# A nanobody against a DUF2249 domain

A glycine, the one amino acid without a side chain, sits among alanines in a helix of the target, a DUF2249 domain-containing protein from Actinomycetota.

Target sequence: MSDATPIPLPESRGCGCSTPATGVPELDARLLPRAVRHAAVLGAFDAVPAGGALDLVTPHRPTPLLRQIAAKLDGQVSVVELEHGADEWRGRITREAVAG

Starting nanobody: QVQLQESGGGLVQPGGSLRLSCAASGSSVSTSYLGWYRQAPGKQREPVAISVTAAVTAYAEPVKGRFTISRDNAQNKVYLQMNSLKPEDTAVYYCWLALRGRRTESWGQGTQVTVSS

Modelled complex:
Amino acid sequence: MSDATPIPLPESRGCGCSTPATGVPELDARLLPRAVRHAAVLGAFDAVPAGGALDLVTPHRPTPLLRQIAAKLDGQVSVVELEHGADEWRGRITREAVAG
Amino acid sequence: QVQLQESGGGLVQPGGSLRLSCAASGSSVSTSYLGWYRQAPGKQREPVAISVTAAVTAYAEPVKGRFTISRDNAQNKVYLQMNSLKPEDTAVYYCWLALRGRRTESWGQGTQVTVSS
């Protein structure tokens, strides 16, 4: 009998938001240095469990970064734009549950 | 006012290790983005490591696998463990803190790290 052992993932302490209004953590990438911004965002999504979400805040819709996230997760993400303004794009990115 | 004070810099031989420490006051590190930047002579200040939370970190390519950023929320400190140091790591290292939601950032005074035999 082979028993599929789940790969250990970073636990819930990895969210970038300590007091989210809806329980969905937020990462404000506008404060992150450009040279490491993509790595920080990708790392934050690795900490999101399957079926969970992260609210990402950027100055403008981050199409290249969204493509990297989708590629890393084999397209198993969805994006809902929550807000846009002159200096704020806010999207809820959900890591879809596999085989669901 | 957020104030940051670095310590732990010094002279070390190639292959050696150093641990930088940064004490913060005026704001809690638990609710902040934290990081370390460095500036070598004649170069622009560049990011080295950032910590979004205790578990979510990111590193610049030249230091991946050698440097580790960590935070101690109870002591209100952030650290940079630097292993396998190379002469190219010689720089002034700055502690950095950014308050979420305020777009406000603070810098320490810098601490010199020199890697030379």
């Amino acid at each position: 009998m082979s028993d599929a052992t789940p790969i250990p993932l970073p636990e819930s302490r990895g969210c970038g938001c300590s007091t989210p209004a809806t329980g969905v953590p937020e990462l404000d990438a506008r404060l992150l240095p450009r040279a490491v911004r993509h790595a920080a965002v990708l790392g934050a999504f690795d900490a999101v469990p399957a079926g969970g979400a992260l609210d990402l805040v950027t100055p403008h819709r981050p199409t290249p970064l969204l493509r990297q996230i989708a590629a890393k997760l084999d397209g198993q993400v969805s994006v809902v734009e929550l807000e846009h303004g002159a200096d704020e794009w806010r999207g809820r990115i959900t890591r879809e549950a596999v085989a669901g | 006012q957020v104030q940051l004070q670095e310590s732990g810099g010094g002279l070390v031989q190639p292959g050696g290790s150093l641990r930088l420490s940064c004490a913060a006051s005026g704001s809690s590190v638990s609710t902040s983005y934290l990081g370390w930047y460095r500036q070598a002579p004649g170069k622009q200040r560049e990011p080295v490591a950032i910590s979004v939370t205790a578990a979510v970190t990111a590193y610049a390519e030249p230091v991946k696998g050698r440097f580790t950023i960590s935070r101690d929320n109870a002591q209100n400190k952030v650290y940079l463990q630097m292993n396998s140091l190379k002469p190219e790591d010689t720089a002034v290292y700055y502690c950095w803190l950014a308050l979420r939601g305020r777009r406000t950032e603070s810098w320490g005074q810098g601490t010199q790290v020199t890697v030379s035999s």

Structures and effects on binding are all computed predictions, not measurements. Each round makes substitutions in the template, the best nanobody so far, which is initially the starting sequence. Numbering is sequential along each chain and follows no antibody scheme.

## Round 1: Y33R, A98F

Binder Y33 lies in CDR1 and A98 in CDR3, the first and third recognition loops. The starting nanobody has no reliable pose, so their contacts are unknown. Predicted affinity falls. The variant is not convincingly placed either, leaving no structural explanation.

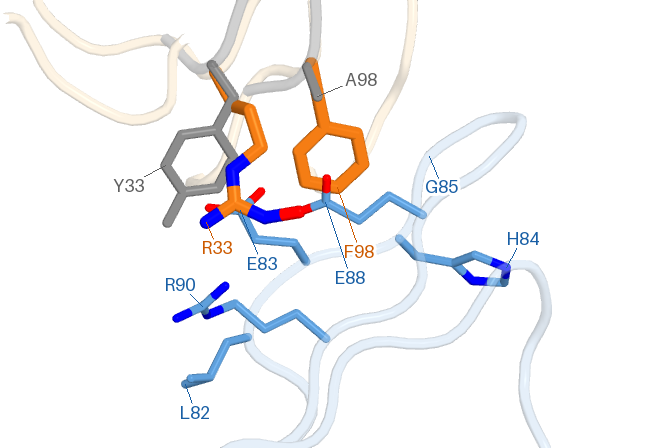
Y33R and A98F near target E83, H84 and E88, with the old binder overlaid on the new pose and old side chains gray, new ones orange and target residues blue. In every panel, a dashed line is a polar contact in that particular model; the discussion ignores those that don't recur across predictions.

## Round 2: Y33G, R100I

Binder Y33 loses its side chain, and R100 in CDR3 becomes hydrophobic; neither has known partners. The pair is predicted to be deleterious. Placement remains too uncertain to say why.

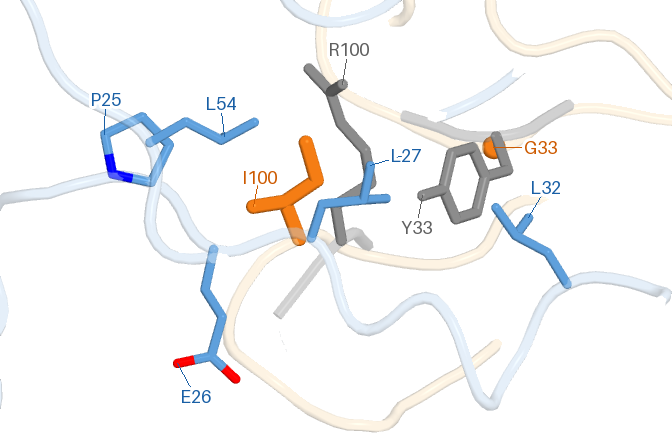
Y33G and R100I near target E26, L27 and L32, with the old binder overlaid on the new pose.

## Round 3: A55L, A98L, R103L

Leucine enters one CDR2 and two CDR3 positions, all without established contacts. Predicted affinity falls. The added hydrophobic surface yields no dependable pose, and the starting sequence remains the template.

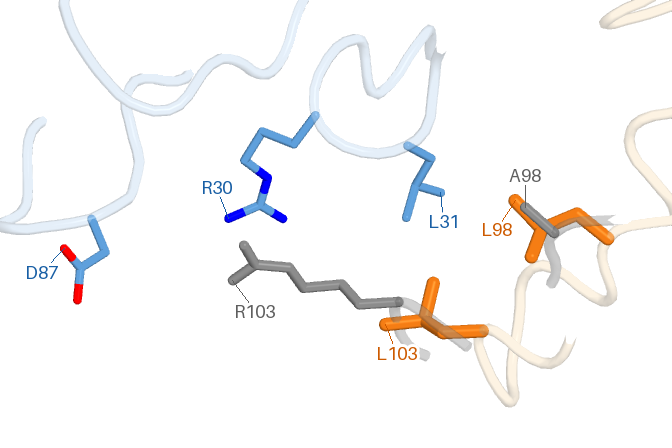
R103L and A98L near target R30, L31 and D87.

## Round 4: A54V, V56F, A58W

Three small CDR2 residues, their partners unknown, are enlarged. Predicted affinity rises, and the variant becomes the template.

A defined pose now appears. Binder F56 lies against target A39, A40 and G43, and binder W58 against target V36, while binder V54 finds no consistent partner. Alanine and glycine leave a helix face low and open, which probably lets a flat ring settle close to the backbone. The individual contributions cannot be separated.

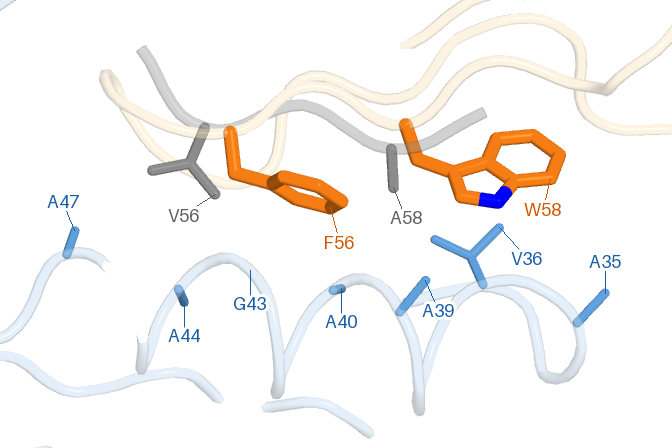
V56F and A58W beside target V36, A39, A40 and G43.

## Round 5: Y33R, L99Y, R103F

Binder Y33 rests on target L27, L31 and L32 and hydrogen-bonds to the backbone of target D28. Binder L99 grazes target L31, and binder R103 leans on target L31 and the like-charged R30. These substitutions are predicted to be deleterious. The pose becomes uncertain, perhaps because arginine is a poor replacement for a ring among leucines.

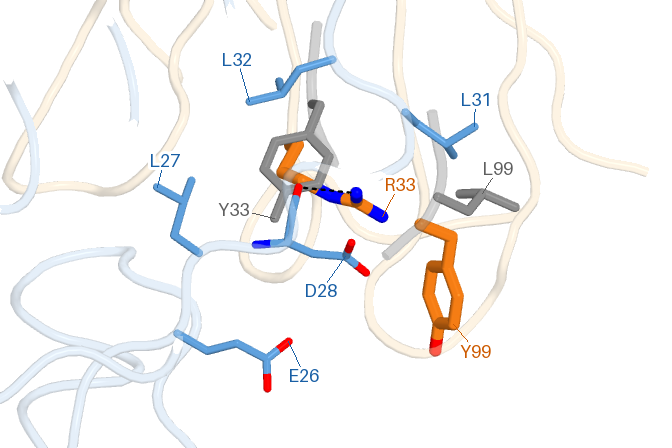
Y33R and L99Y near target L27, D28, L31 and L32.

## Round 6: A98V, R100T

In CDR3, A98 only brushes target L31, and R100 brushes target E26 and L31. The pair is predicted to be beneficial and is carried forward.

Both new side chains pack against target L31, suggesting that compact, branched residues fit around this leucine. Elsewhere, binder W96 gains target P33, and binder V52 moves from target A40 to L32.

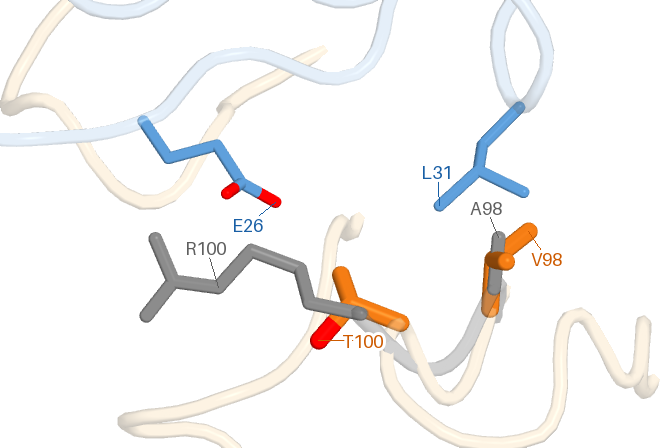
R100T and A98V beside target E26 and L31.

## Round 7: Y33F, F56W

Binder Y33 joins the target leucines to the D28 backbone, and binder F56 covers target A39, A40, G43 and A44. Predicted affinity falls sharply.

Binder F33 keeps the leucine contacts but has no hydroxyl for the hydrogen bond. Binder W56, though larger, misses target A44, and binder V52 returns from target L32 to A40. The missing bond and a poorer ring fit may both contribute.

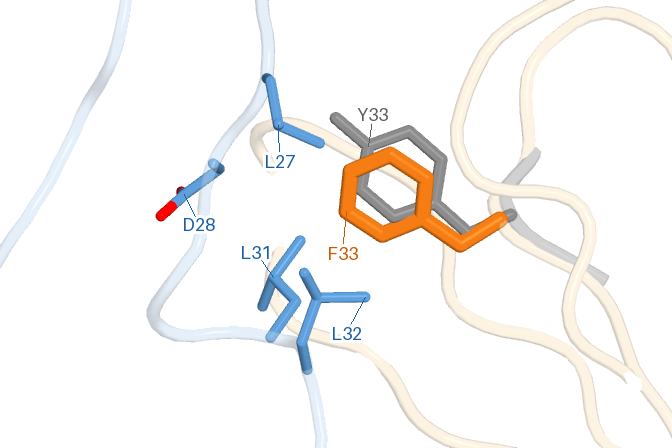
Y33F beside target L27, D28, L31 and L32, with the old binder overlaid on the new pose.

## Round 8: Y33F, V98F

Binder Y33, hydrogen-bonded to target D28, loses its hydroxyl, while binder V98, lying on target L31, becomes aromatic. The combination is predicted to be strongly deleterious. No reliable pose survives. Crowding beside the leucine could compound the loss of the bond.

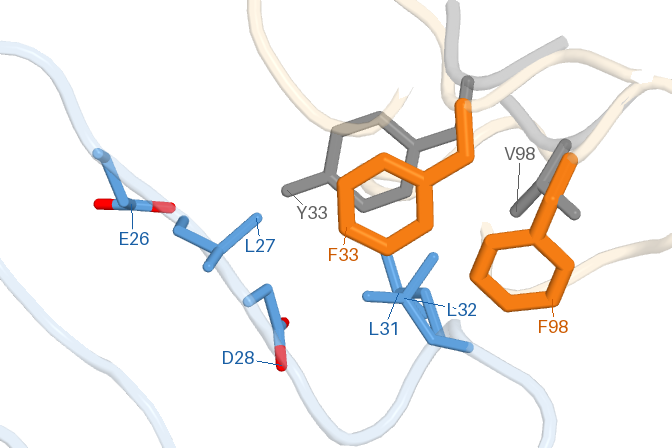
Y33F and V98F near target D28, L31 and L32, with the variant overlaid on the earlier pose.

## Round 9: F56A, W58K, R103Y

Binder F56 covers the helix around target G43, binder W58 meets target V36, and binder R103 touches target L31 close to R30. Predicted affinity falls steeply, and the model no longer places the nanobody with confidence. Removing both CDR2 rings probably costs more than any relief of charge repulsion could repay.

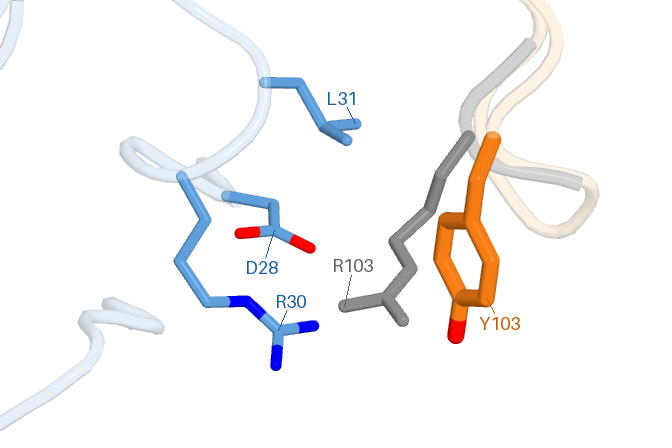
R103Y near target D28, R30 and L31, with the variant overlaid on the earlier pose.

## Round 10: Y33P, I50V

Binder Y33 holds the target leucines and D28 backbone, while I50 in CDR2 contacts target V36. A large fall in predicted affinity follows.

Neither replacement keeps a stable contact. The pose shifts: binder V52, W96 and T100 lose their partners, and binder R103 reaches target D28. Shorter side chains may fail to span the gap, and proline may also distort CDR1.

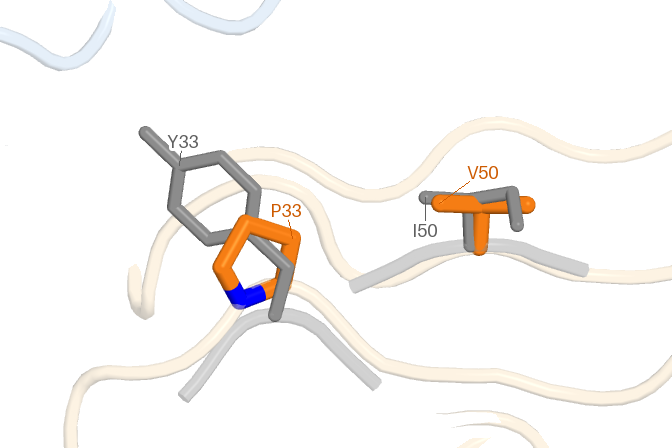
Y33P and I50V, with the old binder overlaid on the new pose.

## Round 11: Y33F, F56V

The hydroxyl linking binder Y33 to target D28 is removed, along with the binder ring that spans target A39 to A44. Predicted affinity falls, though less than when Y33F accompanies F56W.

In a shifted pose, binder F33 retains the leucines without the hydrogen bond, and binder V56 reaches only target G43 and A44. Valine seems too small to cover this face.

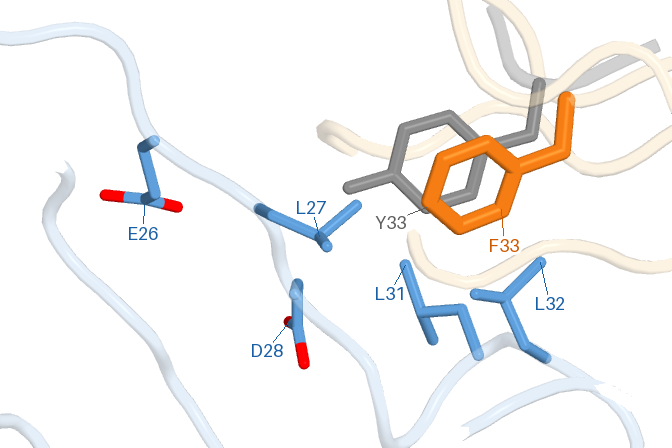
Y33F beside target L27, D28, L31 and L32.

## Round 12: F56Y, T100P

Binder F56 lies along the alanine-rich helix, and binder T100 rests on target L31. The pair is predicted to be neutral, so the template stands.

Binder Y56 preserves the ring contacts and adds a hydrogen bond to the target A39 backbone. Binder P100 leaves target L31 and just grazes D28. A gain may offset a loss, or both substitutions may matter little.

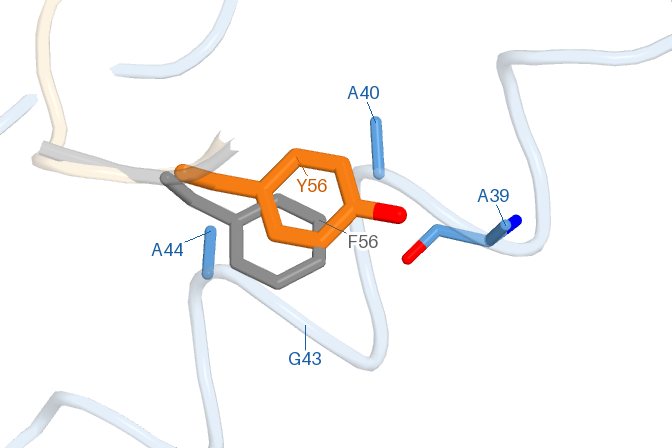
F56Y beside target A39, A40, G43 and A44.

## Round 13: Y33M, W96Y, T100Y

Binder Y33 engages the target leucines and D28, binder W96 sits on target P33, and binder T100 on target L31. Together the substitutions are predicted to be highly deleterious.

The nanobody adopts a different pose, with M33 on target L32 and A40, Y96 skimming target L32, and Y100 on target P25. Flexible methionine cannot reproduce tyrosine's hydrogen bond, one plausible cause among several.

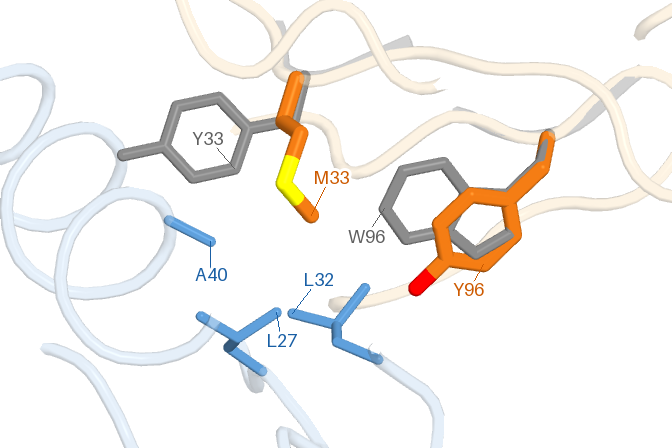
Y33M and W96Y near target L27, L32 and A40, with the old binder overlaid on the new pose.

## Round 14: T53S, T100L

T53 in CDR2 lightly touches target E26, and binder T100 contacts target L31. Predicted affinity falls. The pose moves, and neither replacement holds a partner. Extra hydrophobic bulk at binder position 100 apparently brings no extra packing, although the serine may share responsibility.

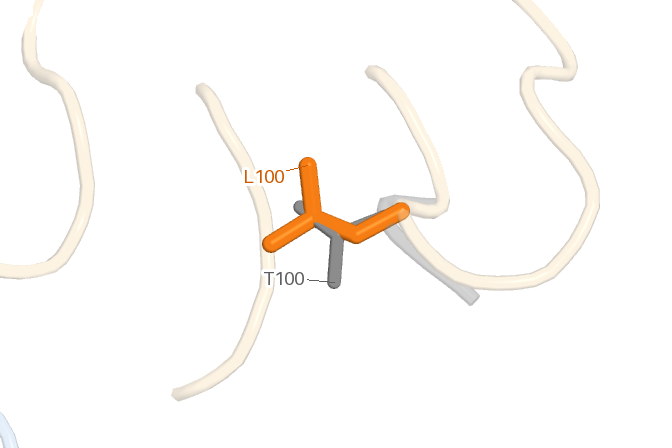
T100L, with the old binder overlaid on the new pose.

## Round 15: L99E, R102T

Neither of these CDR3 residues consistently touches the target in the template. Predicted affinity rises, and both substitutions are kept.

The new residues also lack steady partners, so direct contacts do not explain the result. A less positive loop might sit more easily near target R30, or its conformation might change, but both ideas are conjecture.

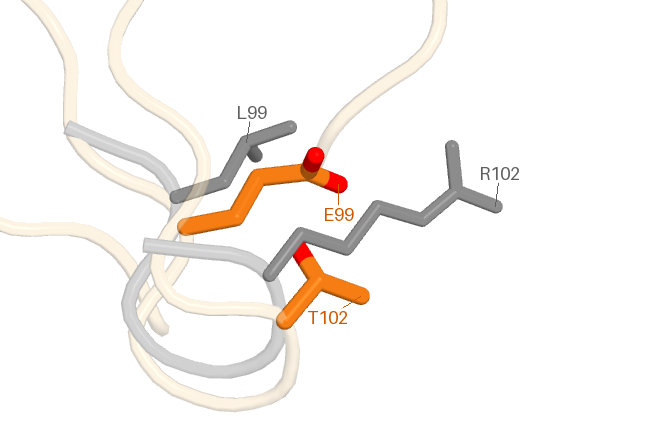
L99E and R102T in the binder.

## Round 16: V98P, T100D, R103E

Binder V98, T100 and R103 all pack against target L31, with R103 also against target R30. This set is predicted to be strongly deleterious.

Binder P98 scarcely reaches the leucine, and D100 and E103 lose contact, so no salt bridge to target R30 forms. The shifted pose also detaches binder P47, I50 and V54 from target P33, V36 and P25, respectively. Carboxylates are costly to strip of water and probably make poor neighbors for a leucine.

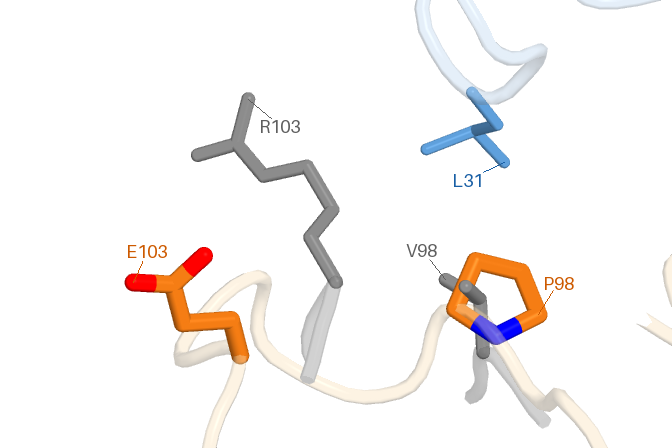
R103E and V98P near target L31, with the old binder overlaid on the new pose.

## Round 17: Y33F, T53D, V54K

Binder Y33 bonds to target D28 and rests on L31 and L32. Binder T53 brushes target E26, and binder V54 now packs against target P25 and A44. Predicted affinity falls markedly.

The pose shifts toward the target's N-terminal stretch: binder D53 meets target C15, binder K54 grazes target R13 and G14, and binder F33 touches target G16 as well as the leucines. These contacts seem a poor exchange for the hydrogen bond and the valine's nonpolar packing.

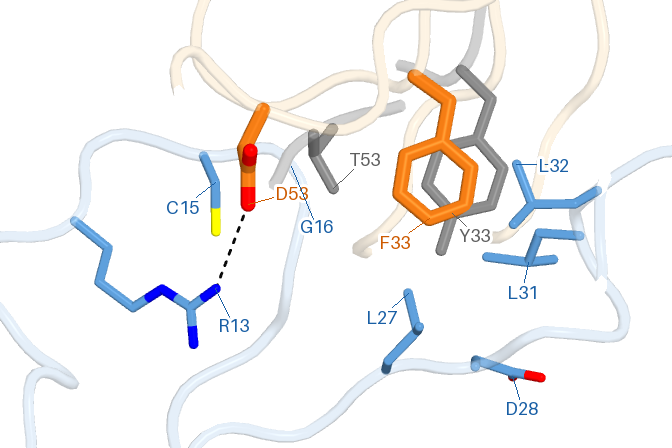
Y33F and T53D near target C15, G16, D28 and L31.

## Round 18: I50M, W96P

Binder I50 contacts target P33 and V36, and binder W96 shares target P33. The predicted effect is severely deleterious.

Binder M50 keeps both partners, but P96 has none, and binder V54 lets go of target P25 and A44. Loss of the tryptophan is the likelier cause, since aromatic faces pack well against proline rings and a new proline could disturb the base of CDR3.

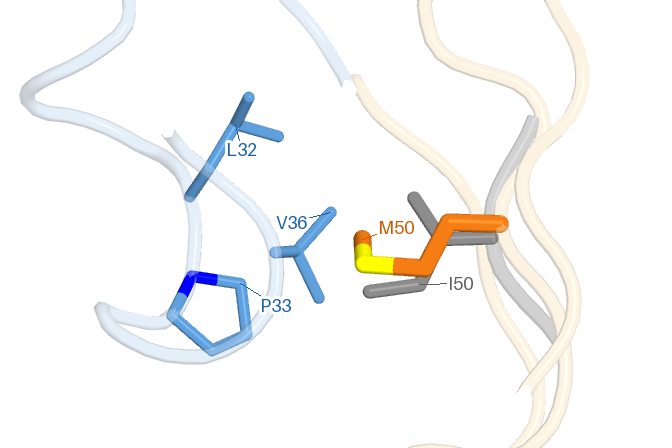
I50M beside target L32, P33 and V36.

## Round 19: F56V, G101R

Binder F56 covers target A39, A40, G43 and A44, whereas G101 in CDR3 has no steady partner. Predicted affinity falls.

Binder V56 retains only target A44, binder R101 finds no partner, and binder V54 loses target P25. As in round 11, valine leaves much of the helix face uncovered, the probable reason for the decline.

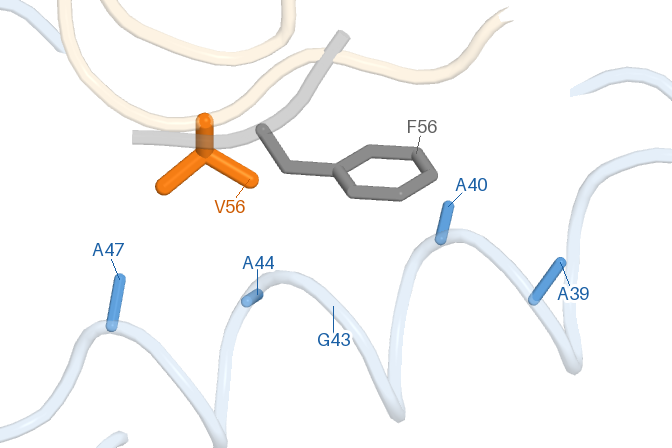
F56V beside target A39, A40, G43 and A44.

## The resulting nanobody

The best design is the template from round 15, carrying A54V, V56F, A58W, A98V, L99E, R100T and R102T. Its predicted affinity is far above that of the start, although its modelled interface is only moderately certain.

Final sequence: QVQLQESGGGLVQPGGSLRLSCAASGSSVSTSYLGWYRQAPGKQREPVAISVTVAFTWYAEPVKGRFTISRDNAQNKVYLQMNSLKPEDTAVYYCWLVETGTRTESWGQGTQVTVSS

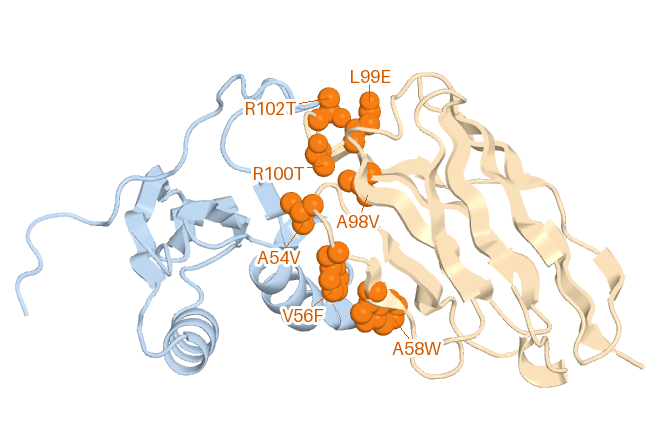
The final complex, with the target pale blue, the binder pale orange and side chains that differ from the start as orange spheres.

## What the target wants from a binder

The predictions favor a largely nonpolar interface with a hydrogen bond to the target backbone. Because substitutions always come in groups, each positional preference is an inference.

Tyrosine is favored at binder position 33, where it packs on target L31 and L32 and bonds to the D28 backbone. Every variant replacing it has lower predicted affinity, even with phenylalanine. At binder position 56, the open helix face around target G43 suits phenylalanine and appears to accept tyrosine, while variants with alanine, valine or tryptophan fare worse.

Binder W58 and I50 cover target V36, and binder W96, I50 and framework P47 surround target P33. Binder V52 supplies compact nonpolar packing against target L27 and L32, as does binder V54 against target P25 and A44. Target L31 is best served by small, branched residues at binder positions 98 and 100, together with binder R103, which no variant replaces with a predicted gain despite its proximity to target R30.

The predictions argue against stripping away the aromatic rings, putting proline at binder positions 33, 96 or 98, and bringing bulky rings or acidic side chains into the CDR3 positions that pack on target L31.